Redesigning a minibinder against a TfoX N-terminal domain protein, one design at a time

The target is the TfoX N-terminal domain-containing protein from Acetobacteraceae.

Target sequence: MNYDPAVLQKILTIPELAEFDLSFKPMFGGIMGYAGGKVFASLSNVGLALKMSGKDREALLALPGACALRYEPESAPSKTYVVVPESLHTRLDELKIWVARSIAALPAKKSH

Starting minibinder, 63 residues: DPFDREEFRRRLREIRELYREYKDEPVGKILREALDFVEEEDDGFMKLGVLAYVRREVLRLLQ

The predicted pose of the binder on its target:
């Protein structure tokens, strides 16, 4: 099981991400990650997945160990969410770059 | 594989029916969260999974 919530606590300590109003809530059998009320991440038994788009999605998928999110080997994969390589769970300097790219690609936030 | 719109509509209808009945119960929070999520989320496979999980969990809690 790759469902260790410690990585989410580590993400919350990253100063460069503090402005994005991050929150993580246990939901739907895992943990959903929000930036300004918009979902950007999912943590579950299939890993930590980041919602990505465009060239940033392609770049993340190119990392060894990354894959498009799917819960079963034969299911259709997500066209947005990418499971990060598990090694990134302990490499916060690298992980923060991908988290920021995920958040930057989200639709504009509504005001409070 | 194409997104199964008919299955999505079926699952969404079931959750809406449960919410109408149980919105003022503790399980109403879980139902509201699911409805809010699928309204915002554009990834169809995530939406299908959430609706299925929430239906199962709510029915378990209502036993």
């Amino acid at each position: 099981m790759n469902y260790d919530p410690a990585v989410l606590q580590k993400i919350l300590t990253i100063p460069e991400l503090a402005e994005f109003d991050l929150s993580f809530k246990p939901m739907f059998g895992g943990i959903m990650g929000y930036a300004g009320g918009k979902v950007f991440a999912s943590l579950s038994n299939v890993g930590l997945a980041l919602k990505m788009s465009g060239k940033d999605r392609e770049a993340l998928l190119a990392l060894p160990g990354a894959c498009a999110l799917r819960y079963e080997p034969e299911s259709a994969p997500s066209k947005t969410y990418v499971v990060v390589p598990e090694s990134l769970h302990t490499r916060l300097d690298e992980l923060k770059i991908w988290v920021a790219r995920s958040i930057a690609a989200l639709p504009a936030k509504k005001s409070h | 594989d194409p997104f199964d719109r008919e299955e999505f509509r079926r699952r969404l209808r079931e959750i809406r029916e449960l919410y109408r009945e149980y919105k003022d119960e503790p399980v109403g929070k879980i139902l509201r969260e699911a409805l809010d999520f699928v309204e915002e989320e554009d990834d169809g496979f995530m939406k299908l999974g959430v609706l299925a999980y929430v239906r199962r969990e709510v029915l378990r809690l209502l036993q």

Every structure and every outcome below is computed; nobody has measured whether any of these designs binds, so the verdicts are predictions.

1. Design 1 makes the replacement A52L in the starting binder, on helix 3. It is much more likely to bind, by the model, and L52 is carried forward into the template. The binder's A52 has no lasting contact with the target, while L52 lightly touches the target's E72 and S75. Nearby, the binder's M46 now packs against the target's L69 and Y71, and its D1 against A76. A likely reason is that the larger nonpolar side chain fills space that alanine leaves open.

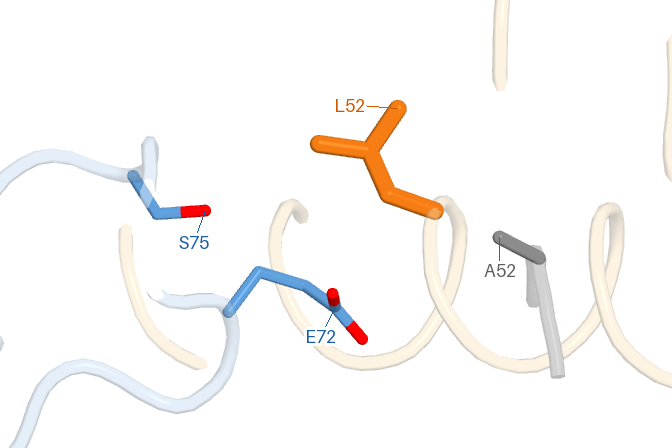
Close-up of A52L, with the old side chain in gray, the new one in orange and the target's E72 and S75 in blue. Each close-up shows one of several predicted models, with close polar atoms joined by dashes; the description keeps to bonds found in a majority of the models.

2. Design 2 makes the replacement E33R in the template, on helix 2. It is predicted to destabilize the complex strongly, so the template keeps E33. In the template, the binder's E33 forms a salt bridge with the target's K25 and packs against M27 and F28. R33 keeps only the contact with F28. Elsewhere, the binder's F45 gains P77, while D43 loses its packing on S78. The lost contact with M27, together with a positive charge placed near the positive K25, may explain the drop.

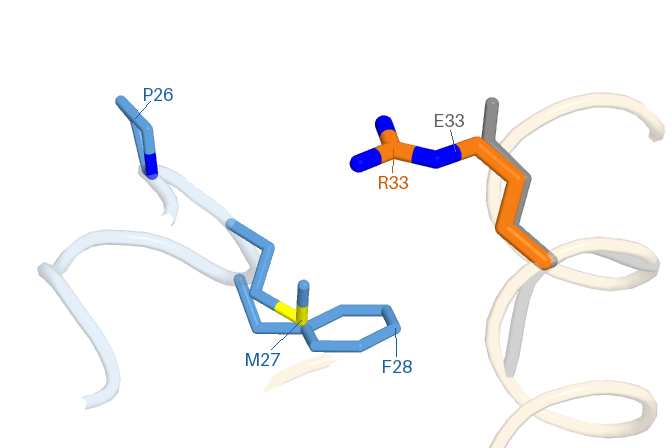
Close-up of E33R, with the old binder laid onto the new pose, beside the target's P26, M27 and F28.

3. Design 3 makes the replacement Y53M in the template, on helix 3. It is a far poorer predicted binder, and Y53 stays. That tyrosine packs against the target's F28, G29 and Y71, and its side chain hydrogen-bonds to the backbone of G29. With M53, the model finds no placement of the binder that it trusts, so there are no new contacts to compare. Methionine is nonpolar too, but it has no aromatic ring to set against F28 and Y71, which may be what is missed.

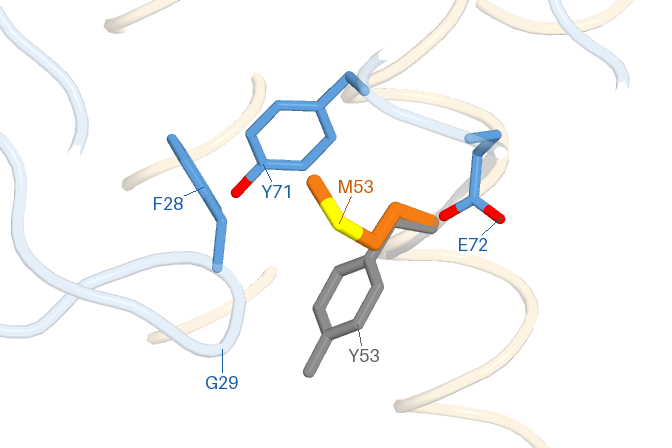
Close-up of Y53M, laid onto the earlier design's pose, near the target's F28, G29, Y71 and E72.

4. Design 4 makes three replacements in the template, E41D + F45P + V50I. The first is in the loop before helix 3, the others on that helix. Together they are predicted to boost binding, and all three join the template. The direct contacts hardly change: D41 keeps the salt bridge with the target's K51 and the hydrogen bond to Y81, P45 still packs on A76 and K79, and I50 still covers F28 and Y71. Around them, the binder's D1 gains P77 and D43 gains K79 and Y81, while Y53 gives up Y71. The gain belongs to the set, since nothing here separates the three.

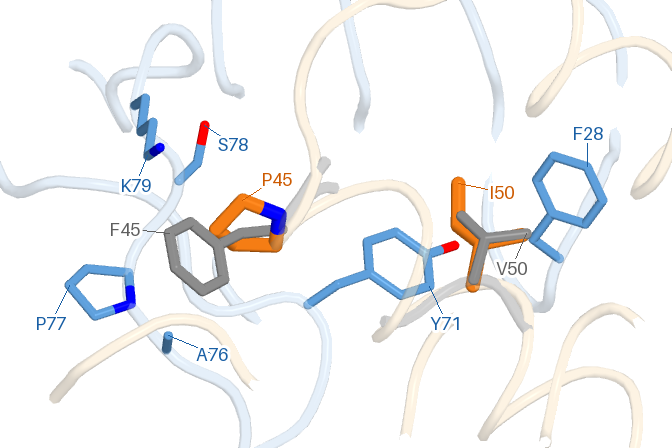
Close-up of F45P and V50I, with the target's F28, Y71, A76, P77, S78 and K79.

5. Design 5 makes the replacement E33R, now in the updated template. This time it is predicted to be neutral, and the template keeps E33. The salt bridge between the binder's E33 and the target's K25 is lost. R33, however, hydrogen-bonds to the backbone of P26 and still packs against both M27 and F28. Keeping that nonpolar contact may offset the lost charge pairing, so the effect of arginine here seems to depend on the rest of the binder.

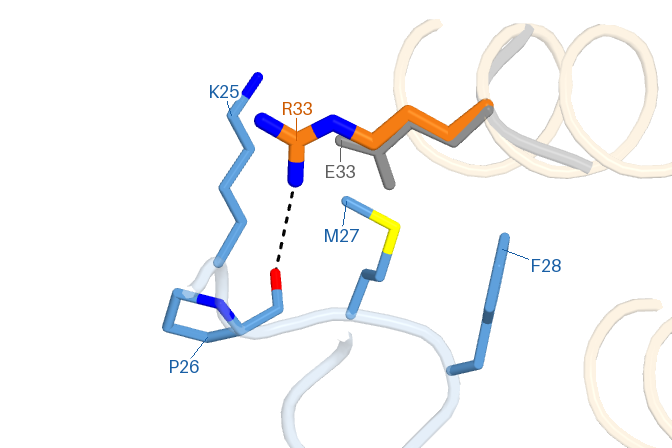
Close-up of E33R in the updated template, with the target's K25, P26, M27 and F28.

6. Design 6 makes the replacement E33W in the template, at the same helix 2 position. The model rates it much less likely to bind, and E33 remains. W33 packs against the target's M27 and M32 and hydrogen-bonds to Y34, but it loses both the salt bridge with K25 and the contact with F28. Its neighbors change as well: the binder's F37 no longer packs on F28, nor D41 on Y81, nor D1 on P77, though I30 picks up F28. Tryptophan's bulk may be disturbing the contacts around it.

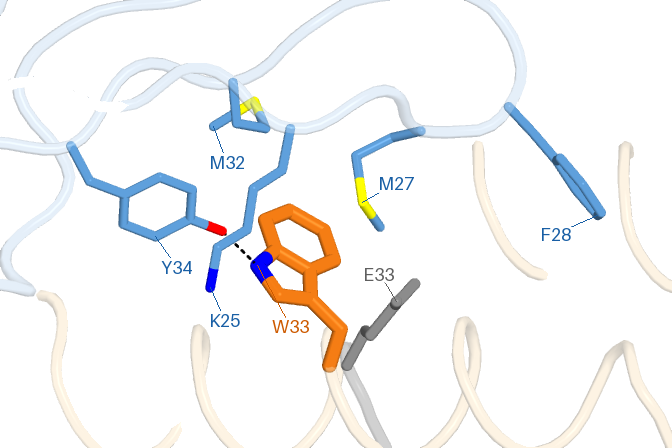
Close-up of E33W, with the target's K25, M27, F28, M32 and Y34.

7. Design 7 makes the replacement I50L in the template, on helix 3. It is predicted to be strongly deleterious, and I50 stays. The side chain's own contacts do not show why, because L50 packs against the target's F28 and Y71 just as I50 does. The differences lie further off: the binder's D41 and D43 stop packing on Y81, D1 loses P77, and M46 gains S78. Leucine matches isoleucine in size but branches at a different point, so a subtle mismatch in shape is possible.

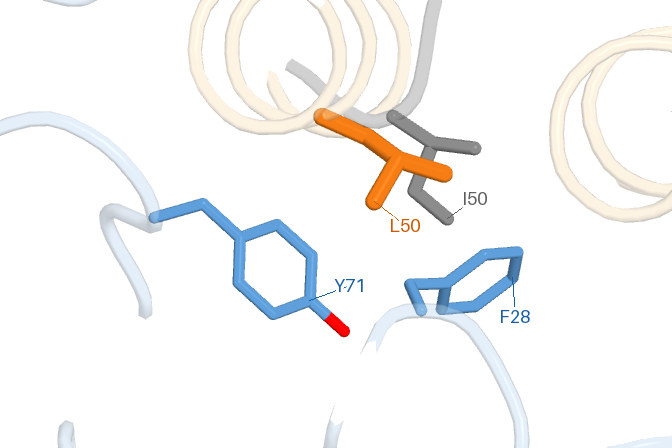
Close-up of I50L, with the target's F28 and Y71.

8. Design 8 makes the replacement L48H in the template, on helix 3. It is a better predicted binder, and H48 is carried forward. L48 has no lasting contact with the target, whereas H48 lightly touches E74 and S75. Elsewhere, the binder's D1 trades its packing on P77 for a salt bridge with K79, P2 now packs on A76, and L52 on E72, while D43 lets go of K79. A polar side chain probably suits the acidic E74 and polar S75 better than a greasy one.

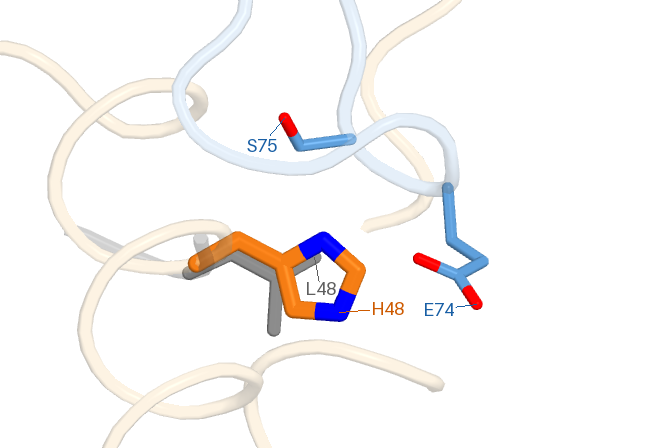
Close-up of L48H, with the target's E74 and S75.

9. Design 9 makes the replacement P2L in the template, in the loop at the start of the chain. It is predicted to diminish binding, so P2 stays. The proline packs against the target's A76; L2 reaches both A76 and P77, but only lightly. The looser contact may account for the loss, even though leucine is the larger nonpolar side chain.

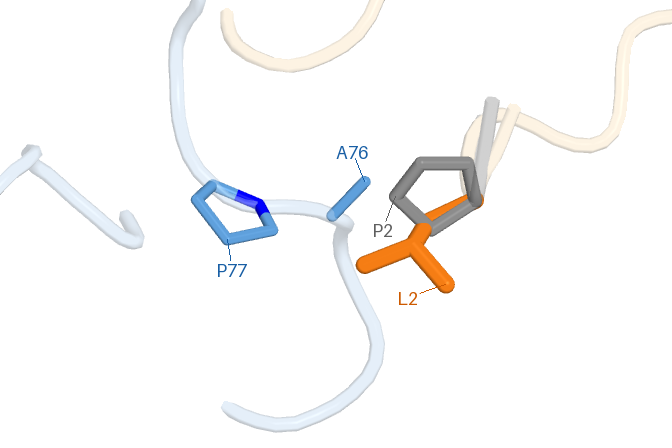
Close-up of P2L, with the target's A76 and P77.

10. Design 10 makes three replacements in the template, H48L + Y53M + R56H, all on helix 3. Together they are predicted to destabilize the complex badly, and none is kept. L48 loses the light touch on the target's E74 and S75. M53 packs on Y71 in place of F28, G29 and E72. H56 has no lasting contact, where R56 had a salt bridge with E72. The binder's L52 also lets go of E72 and E74, while D43 gains K79. Several contacts with the target's acidic stretch vanish at once, and the design cannot say which loss matters most.

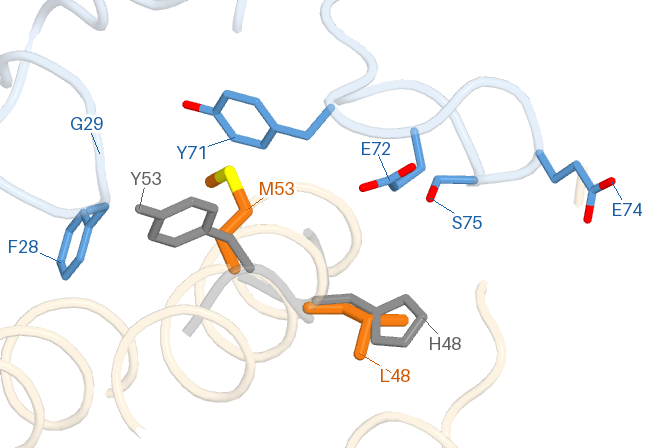
Close-up of Y53M and H48L, with the target's F28, G29, Y71, E72, E74 and S75.

11. Design 11 makes three replacements in the template, P2E + R16E + I50V, in the first loop, helix 1 and helix 3. As a set they are predicted to be neutral, and the template is unchanged. E2 forms a salt bridge with the target's R70 and packs on A76 and P77. Residue 16 has no lasting contact before or after. V50 covers F28 and Y71 as I50 does. The new salt bridge brings no visible gain, though one change could be masking another.

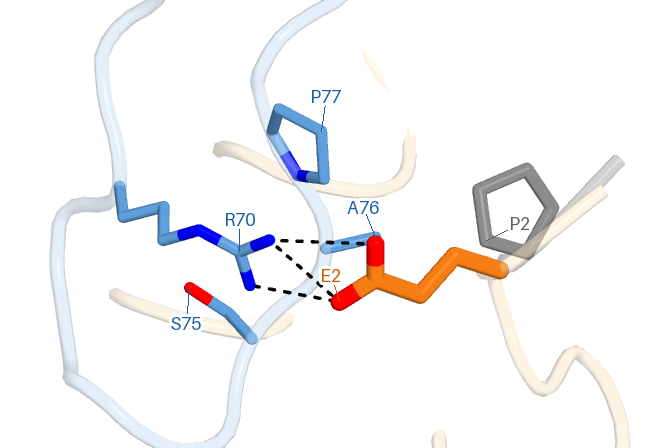
Close-up of P2E, with the target's R70, S75, A76 and P77.

12. Design 12 makes the replacement E33Q in the template, on helix 2. By the model it is about as likely to bind as before, and E33 is retained. Q33 is uncharged, so the salt bridge with the target's K25 goes, but the packing on M27 and F28 remains. The binder's K29 also no longer sits close to the like-charged K25, and D43 gains K79. The kept packing seems to count for more here than the charge.

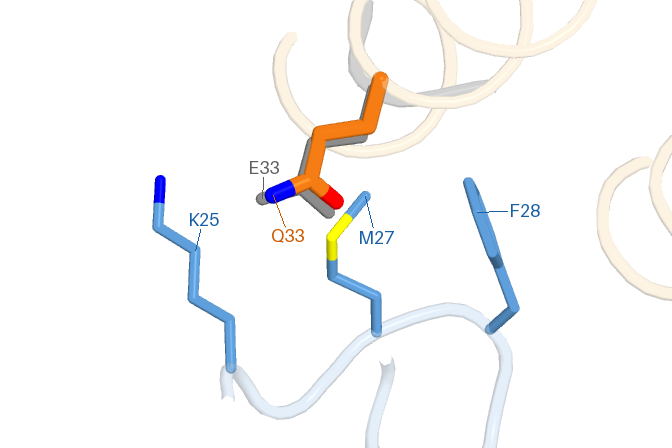
Close-up of E33Q, with the target's K25, M27 and F28.

13. Design 13 makes three replacements in the template, D41E + P45W + G49S, the first in a loop and the others on helix 3. The set is a far poorer predicted binder, and none is kept. E41 repeats D41's contacts with the target's K51 and Y81. W45 holds S78 and K79 but loses A76 and P77. S49 gains hydrogen bonds to S75 and to the backbone of Y71. Further away, the binder's P2 loses A76 and E33 its salt bridge with K25. Extra hydrogen bonds evidently do not rescue the set, and the culprit cannot be singled out.

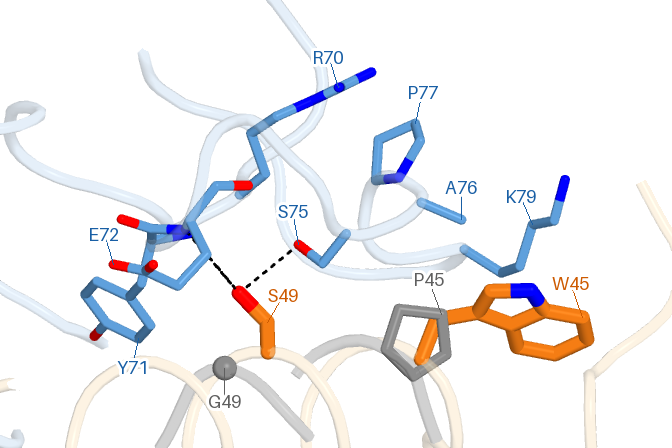
Close-up of P45W and G49S, with the target's R70, Y71, E72, S75, A76, P77 and K79.

14. Design 14 makes the replacement Y53H in the template, on helix 3. It is predicted to be neutral, and Y53 stays. H53 still packs on the target's F28 and E72, and adds hydrogen bonds to E72 and to the backbone of F28 and G29. The binder's D1 loses its salt bridge with K79, while D43 gains packing there. Histidine keeps an aromatic ring at this spot, which may be why little changes.

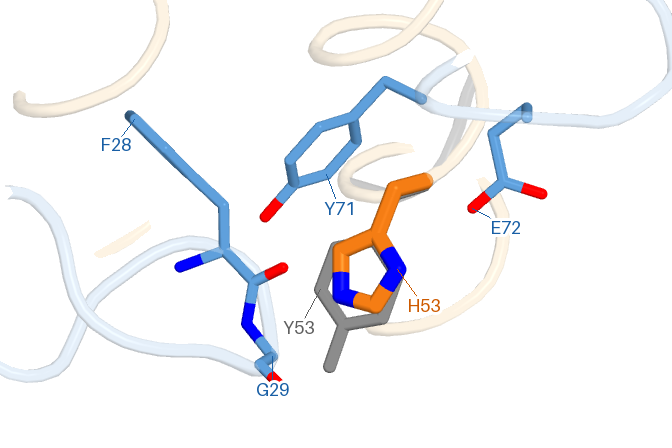
Close-up of Y53H, with the target's F28, G29, Y71 and E72.

15. Design 15 makes the replacement Y53W in the template. The model sees no real difference in binding, and the template stands. W53 keeps the target's F28, G29 and E72 and adds Y71. The larger ring system is apparently tolerated, but its extra contact earns nothing visible.

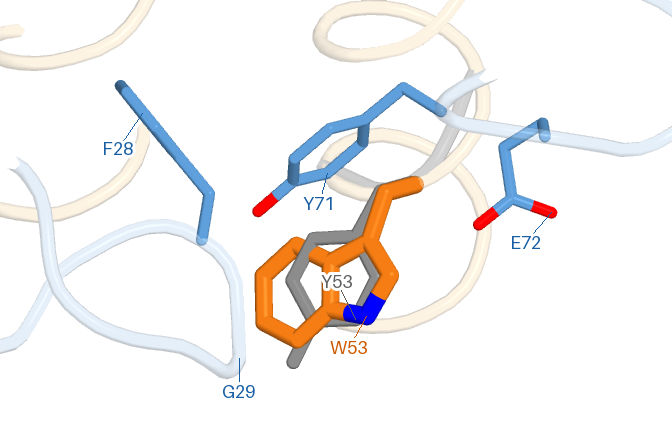
Close-up of Y53W, with the target's F28, G29, Y71 and E72.

16. Design 16 makes the replacement Y53F in the template. Predicted binding is essentially level, and Y53 is kept. F53 packs on the same target residues, F28, G29 and E72, and the binder's D43 gains K79. Phenylalanine is tyrosine without the hydroxyl, so that group seems dispensable here.

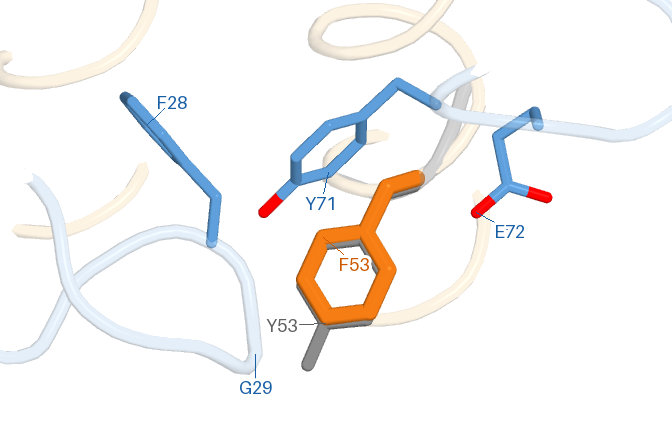
Close-up of Y53F, with the target's F28, G29, Y71 and E72.

17. Design 17 makes the replacement G49E in the template, on helix 3. It is predicted to be severely deleterious, and G49 stays. The glycine lies lightly against the target's Y71, E72 and S75. With E49, the model no longer arrives at a placement it trusts. A larger, negatively charged side chain facing the acidic E72 is a plausible cause.

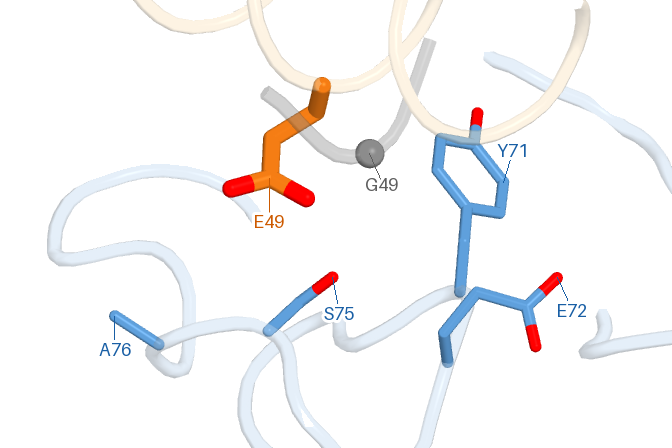
Close-up of G49E, with the target's Y71, E72, S75 and A76.

The best design overall is the template that emerged from design 8. It carries E41D + F45P + L48H + V50I + A52L and is predicted to be a much better binder than the start.

Final sequence: DPFDREEFRRRLREIRELYREYKDEPVGKILREALDFVEEDDDGPMKHGILLYVRREVLRLLQ

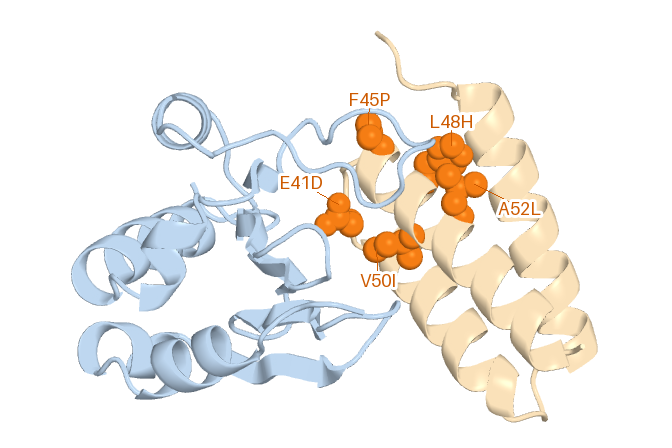
The whole final complex, with the target in pale blue, the binder in pale orange and the side chains that differ from the start as orange spheres.

What does this target want from a binder? The predictions favor a nonpolar core around the target's F28, M32 and Y71, filled in the final design by the binder's F37, I50, Y53 and V54. At 53, an aromatic ring looks important: tyrosine, phenylalanine, tryptophan and histidine fare alike, while methionine does badly alone and in a set. At 50, isoleucine is a sound choice and valine is tolerated within a set, but leucine is best avoided. Position 33 should keep its packing on M27 and F28. Glutamate and glutamine both manage this, arginine depends on its surroundings, and tryptophan is disfavored.

Along the target's stretch from E72 to S75, leucine at 52 and histidine at 48 are each favored by a design that tests it alone. R56 pairs with E72 and is worth keeping, though its loss was only tried in a set. G49 should stay small, and a negative charge there is a poor bet. Proline at 2 is preferred to leucine, and glutamate there is tolerated within a set.

At the other edge, the acidic loop suits the target's K51: D41 and D42 both form salt bridges with it, and D41 and D43 also reach Y81. Proline at 45 came in with a favorable set, and tryptophan there appeared in an unfavorable one, so neither verdict is its own. F37, D42, D43, M46 and V54 were never varied, so their value is inferred from contacts alone.